Antibody Fv variants against a HicB family antitoxin

The target is a type II toxin-antitoxin system HicB family antitoxin from Ligilactobacillus.

Target sequence: MRKMTYLAVLNNSSNPDDVYTVTFPDVPGTVSEGKGIDQALKNGAEALGLMLYDMDDLPEASDIDEVREKNREAVVRLVAVDLEETCKAVREIG

Starting Fv, numbered sequentially along each chain: VH: EVQLVESGGGLVQPGGSLRLSCAASGFTFSDYWMNWVRQAPGKGLEWVGEIRNKFNSYTTHYAESVKGRFTISRDDSKNSLYLQMNSLKTEDTAVYYCARQRVIVFLGTFISRGFDPWGQGTTVTVSS VL: DIVMTQTPLSLSVTPGQPASISCKSSQSLQNRYGQTLLNWVLQKPGQSPQRLIYELSRRSSGVPDRFSGSGSGTDFTLKISRVEAEDVGVYYCMQTLELPTFGQGTKLEIK

Predicted structure:
Amino acid sequence: MRKMTYLAVLNNSSNPDDVYTVTFPDVPGTVSEGKGIDQALKNGAEALGLMLYDMDDLPEASDIDEVREKNREAVVRLVAVDLEETCKAVREIG
Amino acid sequence: EVQLVESGGGLVQPGGSLRLSCAASGFTFSDYWMNWVRQAPGKGLEWVGEIRNKFNSYTTHYAESVKGRFTISRDDSKNSLYLQMNSLKTEDTAVYYCARQRVIVFLGTFISRGFDPWGQGTTVTVSS
Amino acid sequence: DIVMTQTPLSLSVTPGQPASISCKSSQSLQNRYGQTLLNWVLQKPGQSPQRLIYELSRRSSGVPDRFSGSGSGTDFTLKISRVEAEDVGVYYCMQTLELPTFGQGTKLEIK
Repeated sequence: MRKMTYLAVLNNSSNPDDVYTVTFPDVPGTVSEGKGIDQALKNGAEALGLMLYDMDDLPEASDIDEVREKNREAVVRLVAVDLEETCKAVREIG
Repeated sequence: EVQLVESGGGLVQPGGSLRLSCAASGFTFSDYWMNWVRQAPGKGLEWVGEIRNKFNSYTTHYAESVKGRFTISRDDSKNSLYLQMNSLKTEDTAVYYCARQRVIVFLGTFISRGFDPWGQGTTVTVSS
Repeated sequence: DIVMTQTPLSLSVTPGQPASISCKSSQSLQNRYGQTLLNWVLQKPGQSPQRLIYELSRRSSGVPDRFSGSGSGTDFTLKISRVEAEDVGVYYCMQTLELPTFGQGTKLEIK
């Protein structure tokens, strides 16, 4: 079973209105965005799964207190992904 | 063994026409998007165009430099990709490669993983 | 069209030494899922091109781990930690976020 949890950092942009940029400190290169925190987290979870589903060695997760300390002005949330479900959602042509 | 083999290159005068072929083997050709890429002598790689699979309605796209003059087609029953080149110009002189595009689909989005493999190329010379 | 610009256009390296090739894009190559659709293609002398790296940093099968891709936004780098004689050729960056476009190429030679 390949269920993993990573910390997301959500930063609010000044334009467009309530758009949040989502990054994952432990999974560099995984960036997403969404209008509102809920959509941003949904988009972030999809991006996270897509980044990780075919990796052999998964990154270690950081401590939540360290991430919050480094990102005091951002929203920090736990994001869970089921990498088996991501694998099922990915279809290769052909 | 996955292979792509181009053919049909040759010498042609400006304004002429030429048809290139690319024979595919070792994979289910009908499932993949295919591309043509060219390389002028001593120059870099230039994308020419793509043709998608049957599921994507065989949609084609072309580089601006060839739009209206070149037509990409495929025959899935023959595992073959084609490039029809009309109104040829001297700047079309190049080695022409076919390439298979690797693509994944995730939640309705196409995500390219580049071109793999490439064929050996066929040379087109447009000269008076 | 997304313009891809490579530097340097030519590179001469002593065997065993590192090499670094830069590629810059005219706009972000990141898709909605945060993937960066930047590829590196190698054309060895007298050969057809071959895929080296896709999705910024993923090595194609059979590519040694001395090759690494990195970058963000519009700035990308291919690094070879220790150049070997078999690495000679022309390296192209290529974006596949939209209709594909290539950089001008960087010729790697052994001195």

All structures and outcomes here are model predictions, and none has been checked by experiment.

The first candidate is heavy F106Y in CDR-H3, where phenylalanine nestles among target E46, L50, T86, A89 and V90. Predicted affinity is about the same, so the parent sequence stays as it is. Tyrosine adds a hydrogen bond to target E46 but loses T86 and V90, and a few contacts shift elsewhere. The polar gains may simply offset the lost packing.

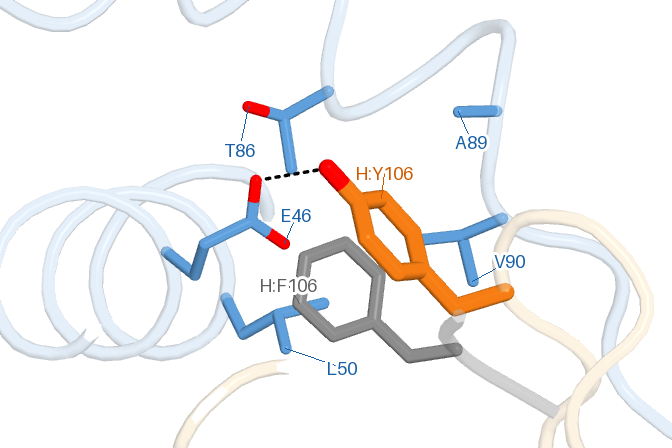
Heavy F106Y, with the old side chain gray, the new one orange, and target E46, L50, T86, A89 and V90 blue. Dashes in these pictures mark polar contacts in a single prediction; only those that persist from model to model count as bonds in the text.

Heavy D31F replaces a CDR-H1 aspartate lying against target G94. This candidate is predicted to bind worse and is dropped. Its placement is uncertain, but a bulky hydrophobic ring may be a poor match for the target's exposed chain end.

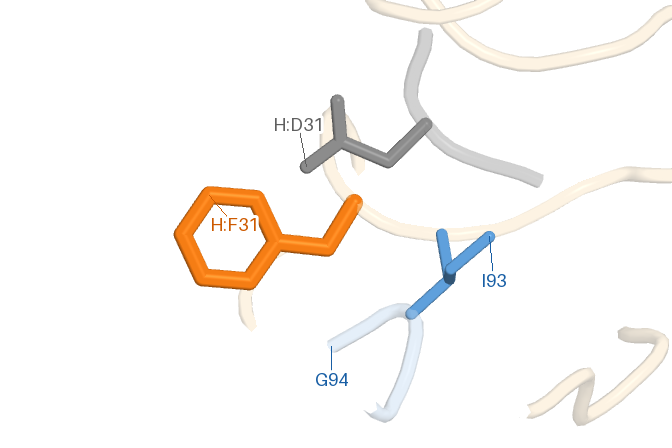
Heavy D31F beside target I93 and G94.

In CDR-L2, light R58H changes an arginine that forms a salt bridge with target D54 and a hydrogen bond to the M51 backbone. Predicted affinity is lower, and arginine stays. No reliable structure emerges, though histidine, shorter and mostly neutral, probably cannot keep both interactions.

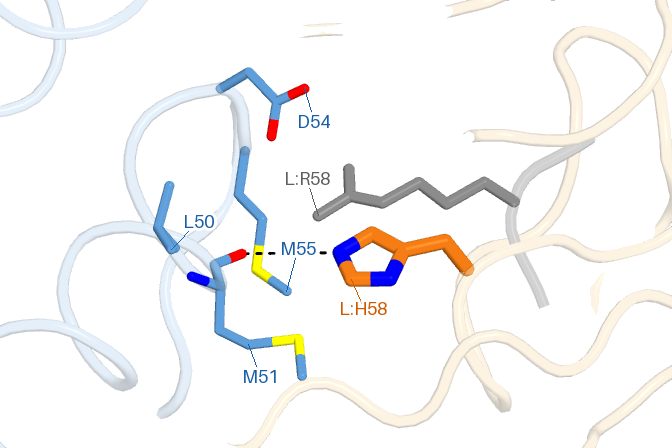
Light R58H near target L50, M51, D54 and M55.

Light Q35K swaps a CDR-L1 glutamine resting on target L50. The edit is expected to enhance affinity and joins the parent sequence. Lysine touches the same leucine, so the contacts don't explain the gain. Its positive charge may suit nearby target D54, although no salt bridge appears.

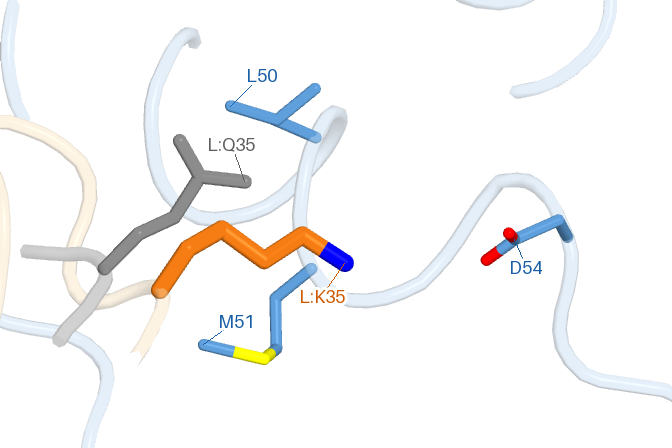
Light Q35K with target L50, M51 and D54.

In the same loop, light Y33L replaces a tyrosine covering target E46, A47 and L50. The candidate is predicted to bind far worse and is set aside. Its binding mode is unresolved; a branched side chain plausibly covers this helix surface less well than a flat ring.

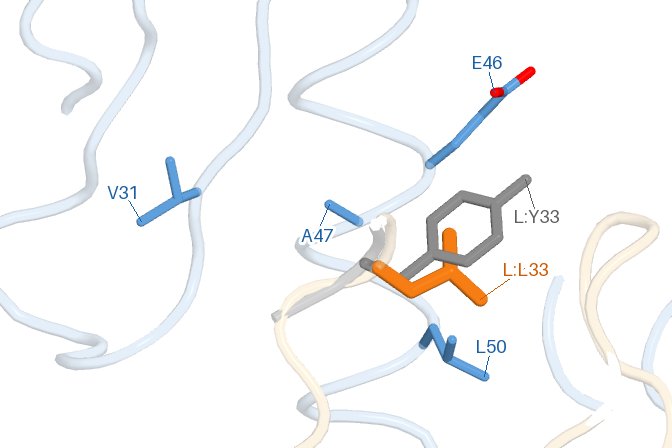
Light Y33L, overlaid on the parent's pose, with target V31, E46, A47 and L50.

Heavy I104G removes a CDR-H3 side chain that sits against target V90 and E92. Predicted affinity is much lower, so isoleucine remains. The complex cannot be modelled reliably. Glycine presumably gives up packing and loosens a stretch where heavy V103 and V105 form backbone hydrogen bonds with target I93 and R91.

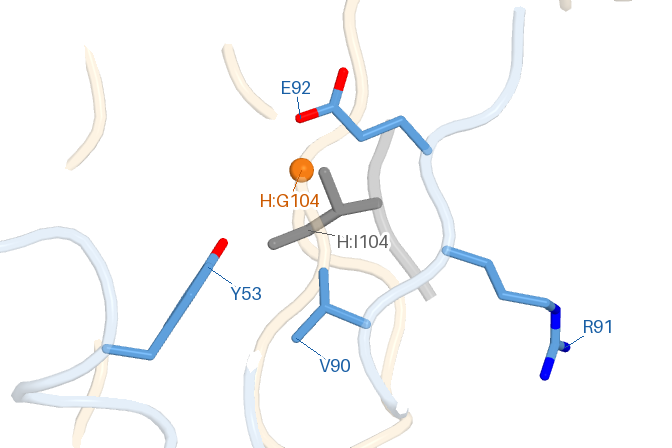
Heavy I104G, superimposed on the parent's pose, near target Y53, V90, R91 and E92.

The next candidate pairs heavy Y32H, at a tyrosine touching target G94, with heavy F106Q, at the ring lodged between target L50 and V90. Together they are expected to reduce affinity sharply, and neither is kept. With no dependable structure, I suspect the loss of aromatic packing at heavy 106, but the edits cannot be separated.

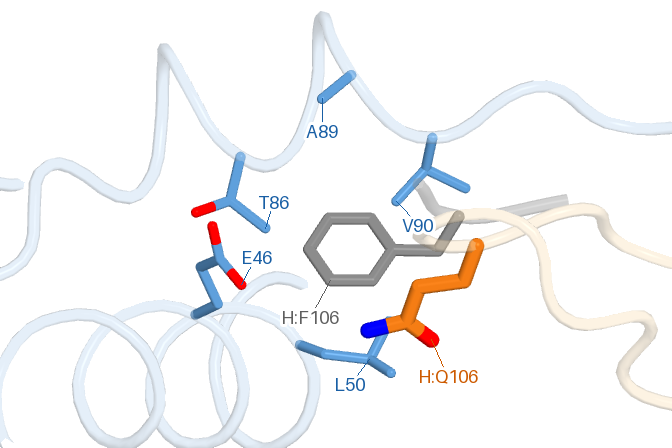
Heavy F106Q, laid onto the parent's pose, among target E46, L50, T86, A89 and V90.

Light Y33F takes just the hydroxyl off the ring over target E46, A47 and L50. This version is predicted to bind better and becomes the parent sequence, retaining light K35. The contacts are unchanged and offer no direct explanation. A reasonable inference is that phenylalanine keeps the flat face that leucine lacks while avoiding the cost of partly burying a polar group.

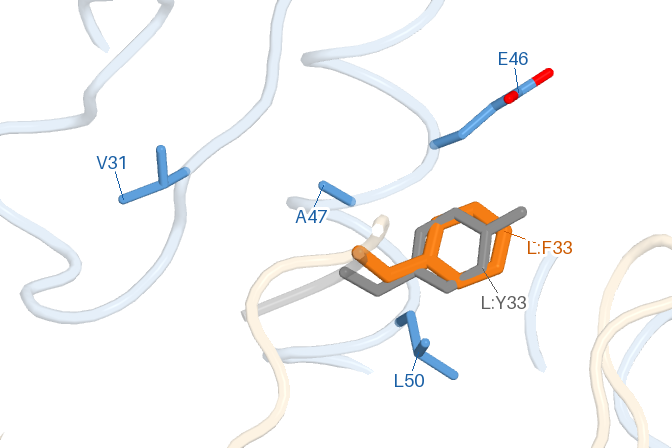
Light Y33F facing target V31, E46, A47 and L50.

Heavy F106W enlarges the ring between target L50 and V90, while heavy R113S replaces an arginine that hydrogen-bonds to target Y53 and pairs with D54. Predicted affinity is far lower, and both are discarded. The new contacts are uncertain. Crowding by tryptophan, loss of the salt bridge, or both could be responsible.

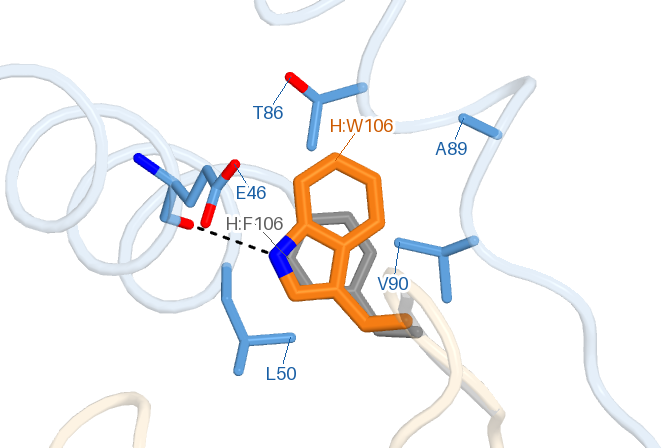
Heavy F106W among target E46, L50, T86, A89 and V90.

Heavy I104V trims the side chain on target V90 and E92, and light G34F adds a ring where glycine only grazes target G29, V31 and M51. The pair is predicted to bind much worse and is not carried forward. Valine keeps its partners, and phenylalanine reaches target S32, E33 and N43. Light K35 gains a hydrogen bond to the target A47 backbone, but heavy F106 loses target T86 and heavy L107 loses target E46. The added bulk may shift the Fv, though valine could also contribute.

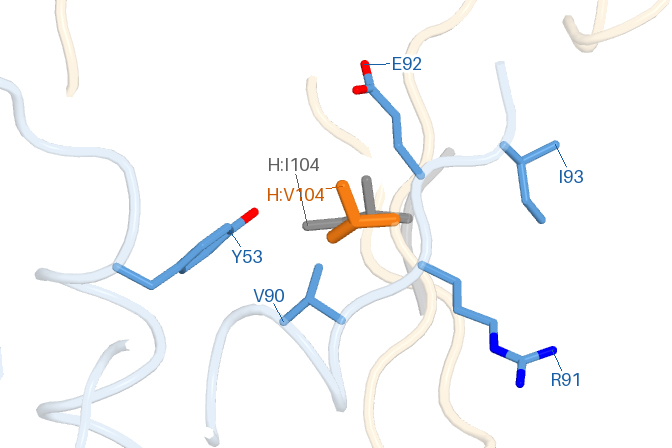
Heavy I104V with target Y53 and V90 through I93.

Heavy N53L alters a CDR-H2 residue that brushes target I93, and light F33Y restores the hydroxyl on the ring over target E46, A47 and L50. The combination is expected to reduce affinity greatly, leaving the parent sequence unchanged. Leucine still makes little contact, the tyrosine misses target E46, and heavy W33 comes off target I93. Undoing the earlier light-chain gain probably accounts for some of the drop, and leucine may add to it.

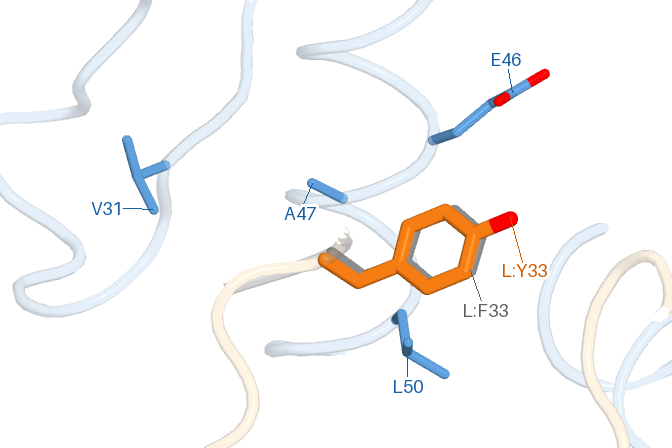
Light F33Y beside target V31, E46, A47 and L50.

Heavy F55E changes a CDR-H2 residue with no consistent target contact. It comes with heavy V105E, where valine leans on target I93 and makes a backbone hydrogen bond with R91. Predicted affinity is higher, and both edits enter the parent sequence. Each glutamate forms a salt bridge with target R91, and heavy 105 keeps its backbone bond while giving up the I93 contact. Charge pairing likely drives the gain, but neither edit can be credited alone.

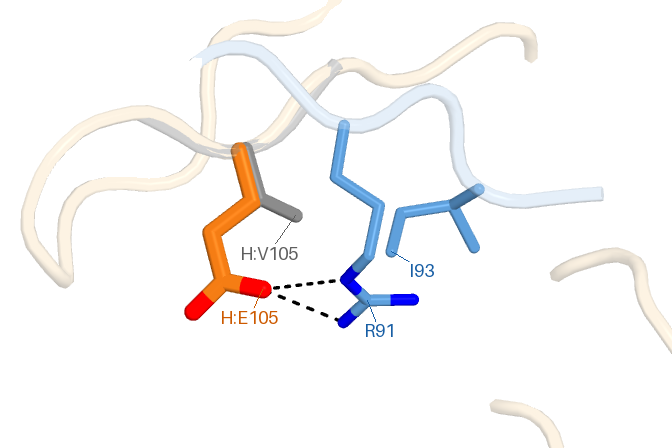
Heavy V105E next to target R91 and I93.

Heavy I104A and heavy F106L shrink two side chains, one on target V90 and E92, the other among target E46, L50, T86, A89 and V90. This candidate is predicted to bind far worse and is dropped. Its geometry is unclear, but smaller residues at either position could leave gaps around target V90.

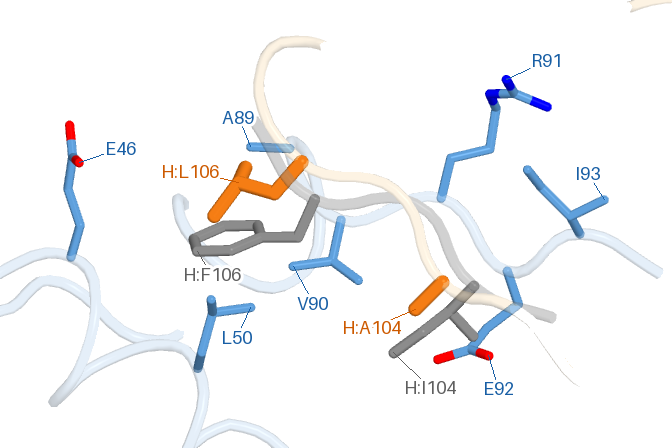
Heavy I104A and F106L with target residues including E46, L50, V90 and E92.

Heavy F110Y adds a hydroxyl to a CDR-H3 ring resting on target I93. Predicted affinity hardly moves, so phenylalanine stays. Tyrosine makes the same contact, suggesting that the ring does the work and the hydroxyl is merely tolerated.

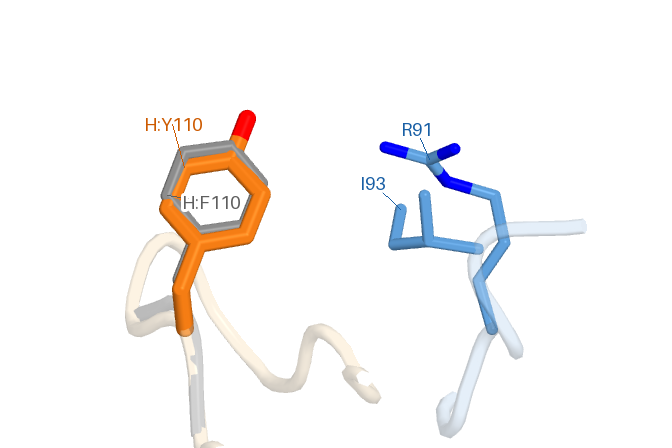
Heavy F110Y near target R91 and I93.

Heavy E105I replaces a glutamate that holds target R91 through both backbone and side chain, while heavy F106L removes the ring between target L50 and V90. These edits are expected to reduce affinity substantially and are not retained. No trustworthy arrangement emerges. Losing a salt bridge and losing aromatic packing are both plausible causes.

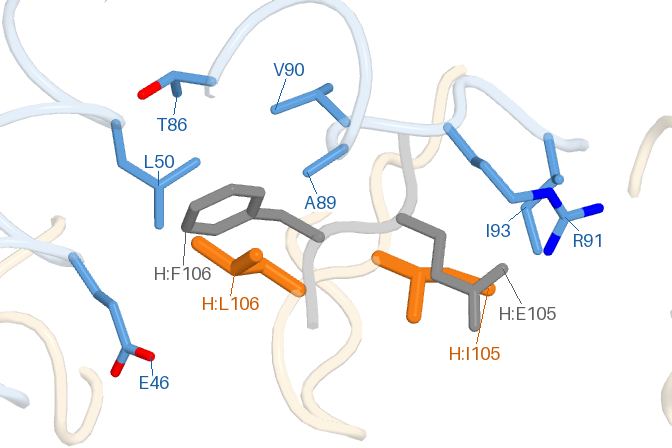
Heavy E105I and F106L with target residues including L50, V90, R91 and I93.

Heavy I111V shortens a CDR-H3 isoleucine touching target L50. The candidate is predicted to bind about as well, and the parent sequence keeps isoleucine. Valine has no persistent target contact, which may matter little because heavy F106, light F33 and light K35 also cover that leucine.

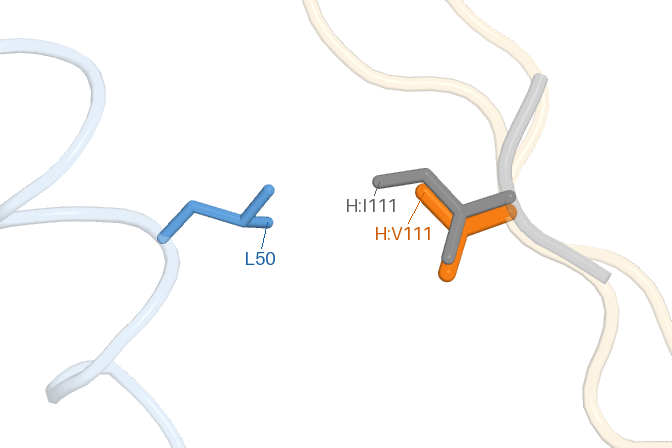
Heavy I111V beside target L50.

The best design overall carries heavy F55E and V105E with light Y33F and Q35K. It is predicted to bind far better than the start, with moderate confidence in the modelled interface.

Final Fv: VH: EVQLVESGGGLVQPGGSLRLSCAASGFTFSDYWMNWVRQAPGKGLEWVGEIRNKENSYTTHYAESVKGRFTISRDDSKNSLYLQMNSLKTEDTAVYYCARQRVIEFLGTFISRGFDPWGQGTTVTVSS VL: DIVMTQTPLSLSVTPGQPASISCKSSQSLQNRFGKTLLNWVLQKPGQSPQRLIYELSRRSSGVPDRFSGSGSGTDFTLKISRVEAEDVGVYYCMQTLELPTFGQGTKLEIK

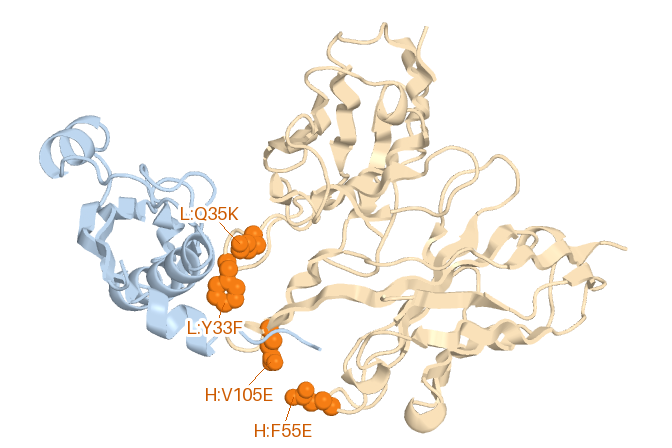
The whole final complex, with the target pale blue, the Fv pale orange and side chains that differ from the start as orange spheres.

Against this target, the predictions favor a CDR-H3 that pairs its backbone with target R91 and I93 through heavy 103 and 105. They favor isoleucine at heavy 104 and phenylalanine or tyrosine at heavy 106 for packing around target V90, and phenylalanine at light 33 over the helix bearing target L50. The preferred charges are complementary: glutamates at heavy 55 and 105, taken as a pair, for target R91, and arginines at light 58 and probably heavy 113 for target D54, with lysine nearby at light 35. Heavy 110 and 111 tolerate conservative edits.

The predictions argue against glycine at heavy 104, leucine at light 33, histidine at light 58 and phenylalanine at heavy 31. Bulk at light 34 and nonaromatic or oversized residues at heavy 106 also look unfavorable, though that evidence comes only from combined edits.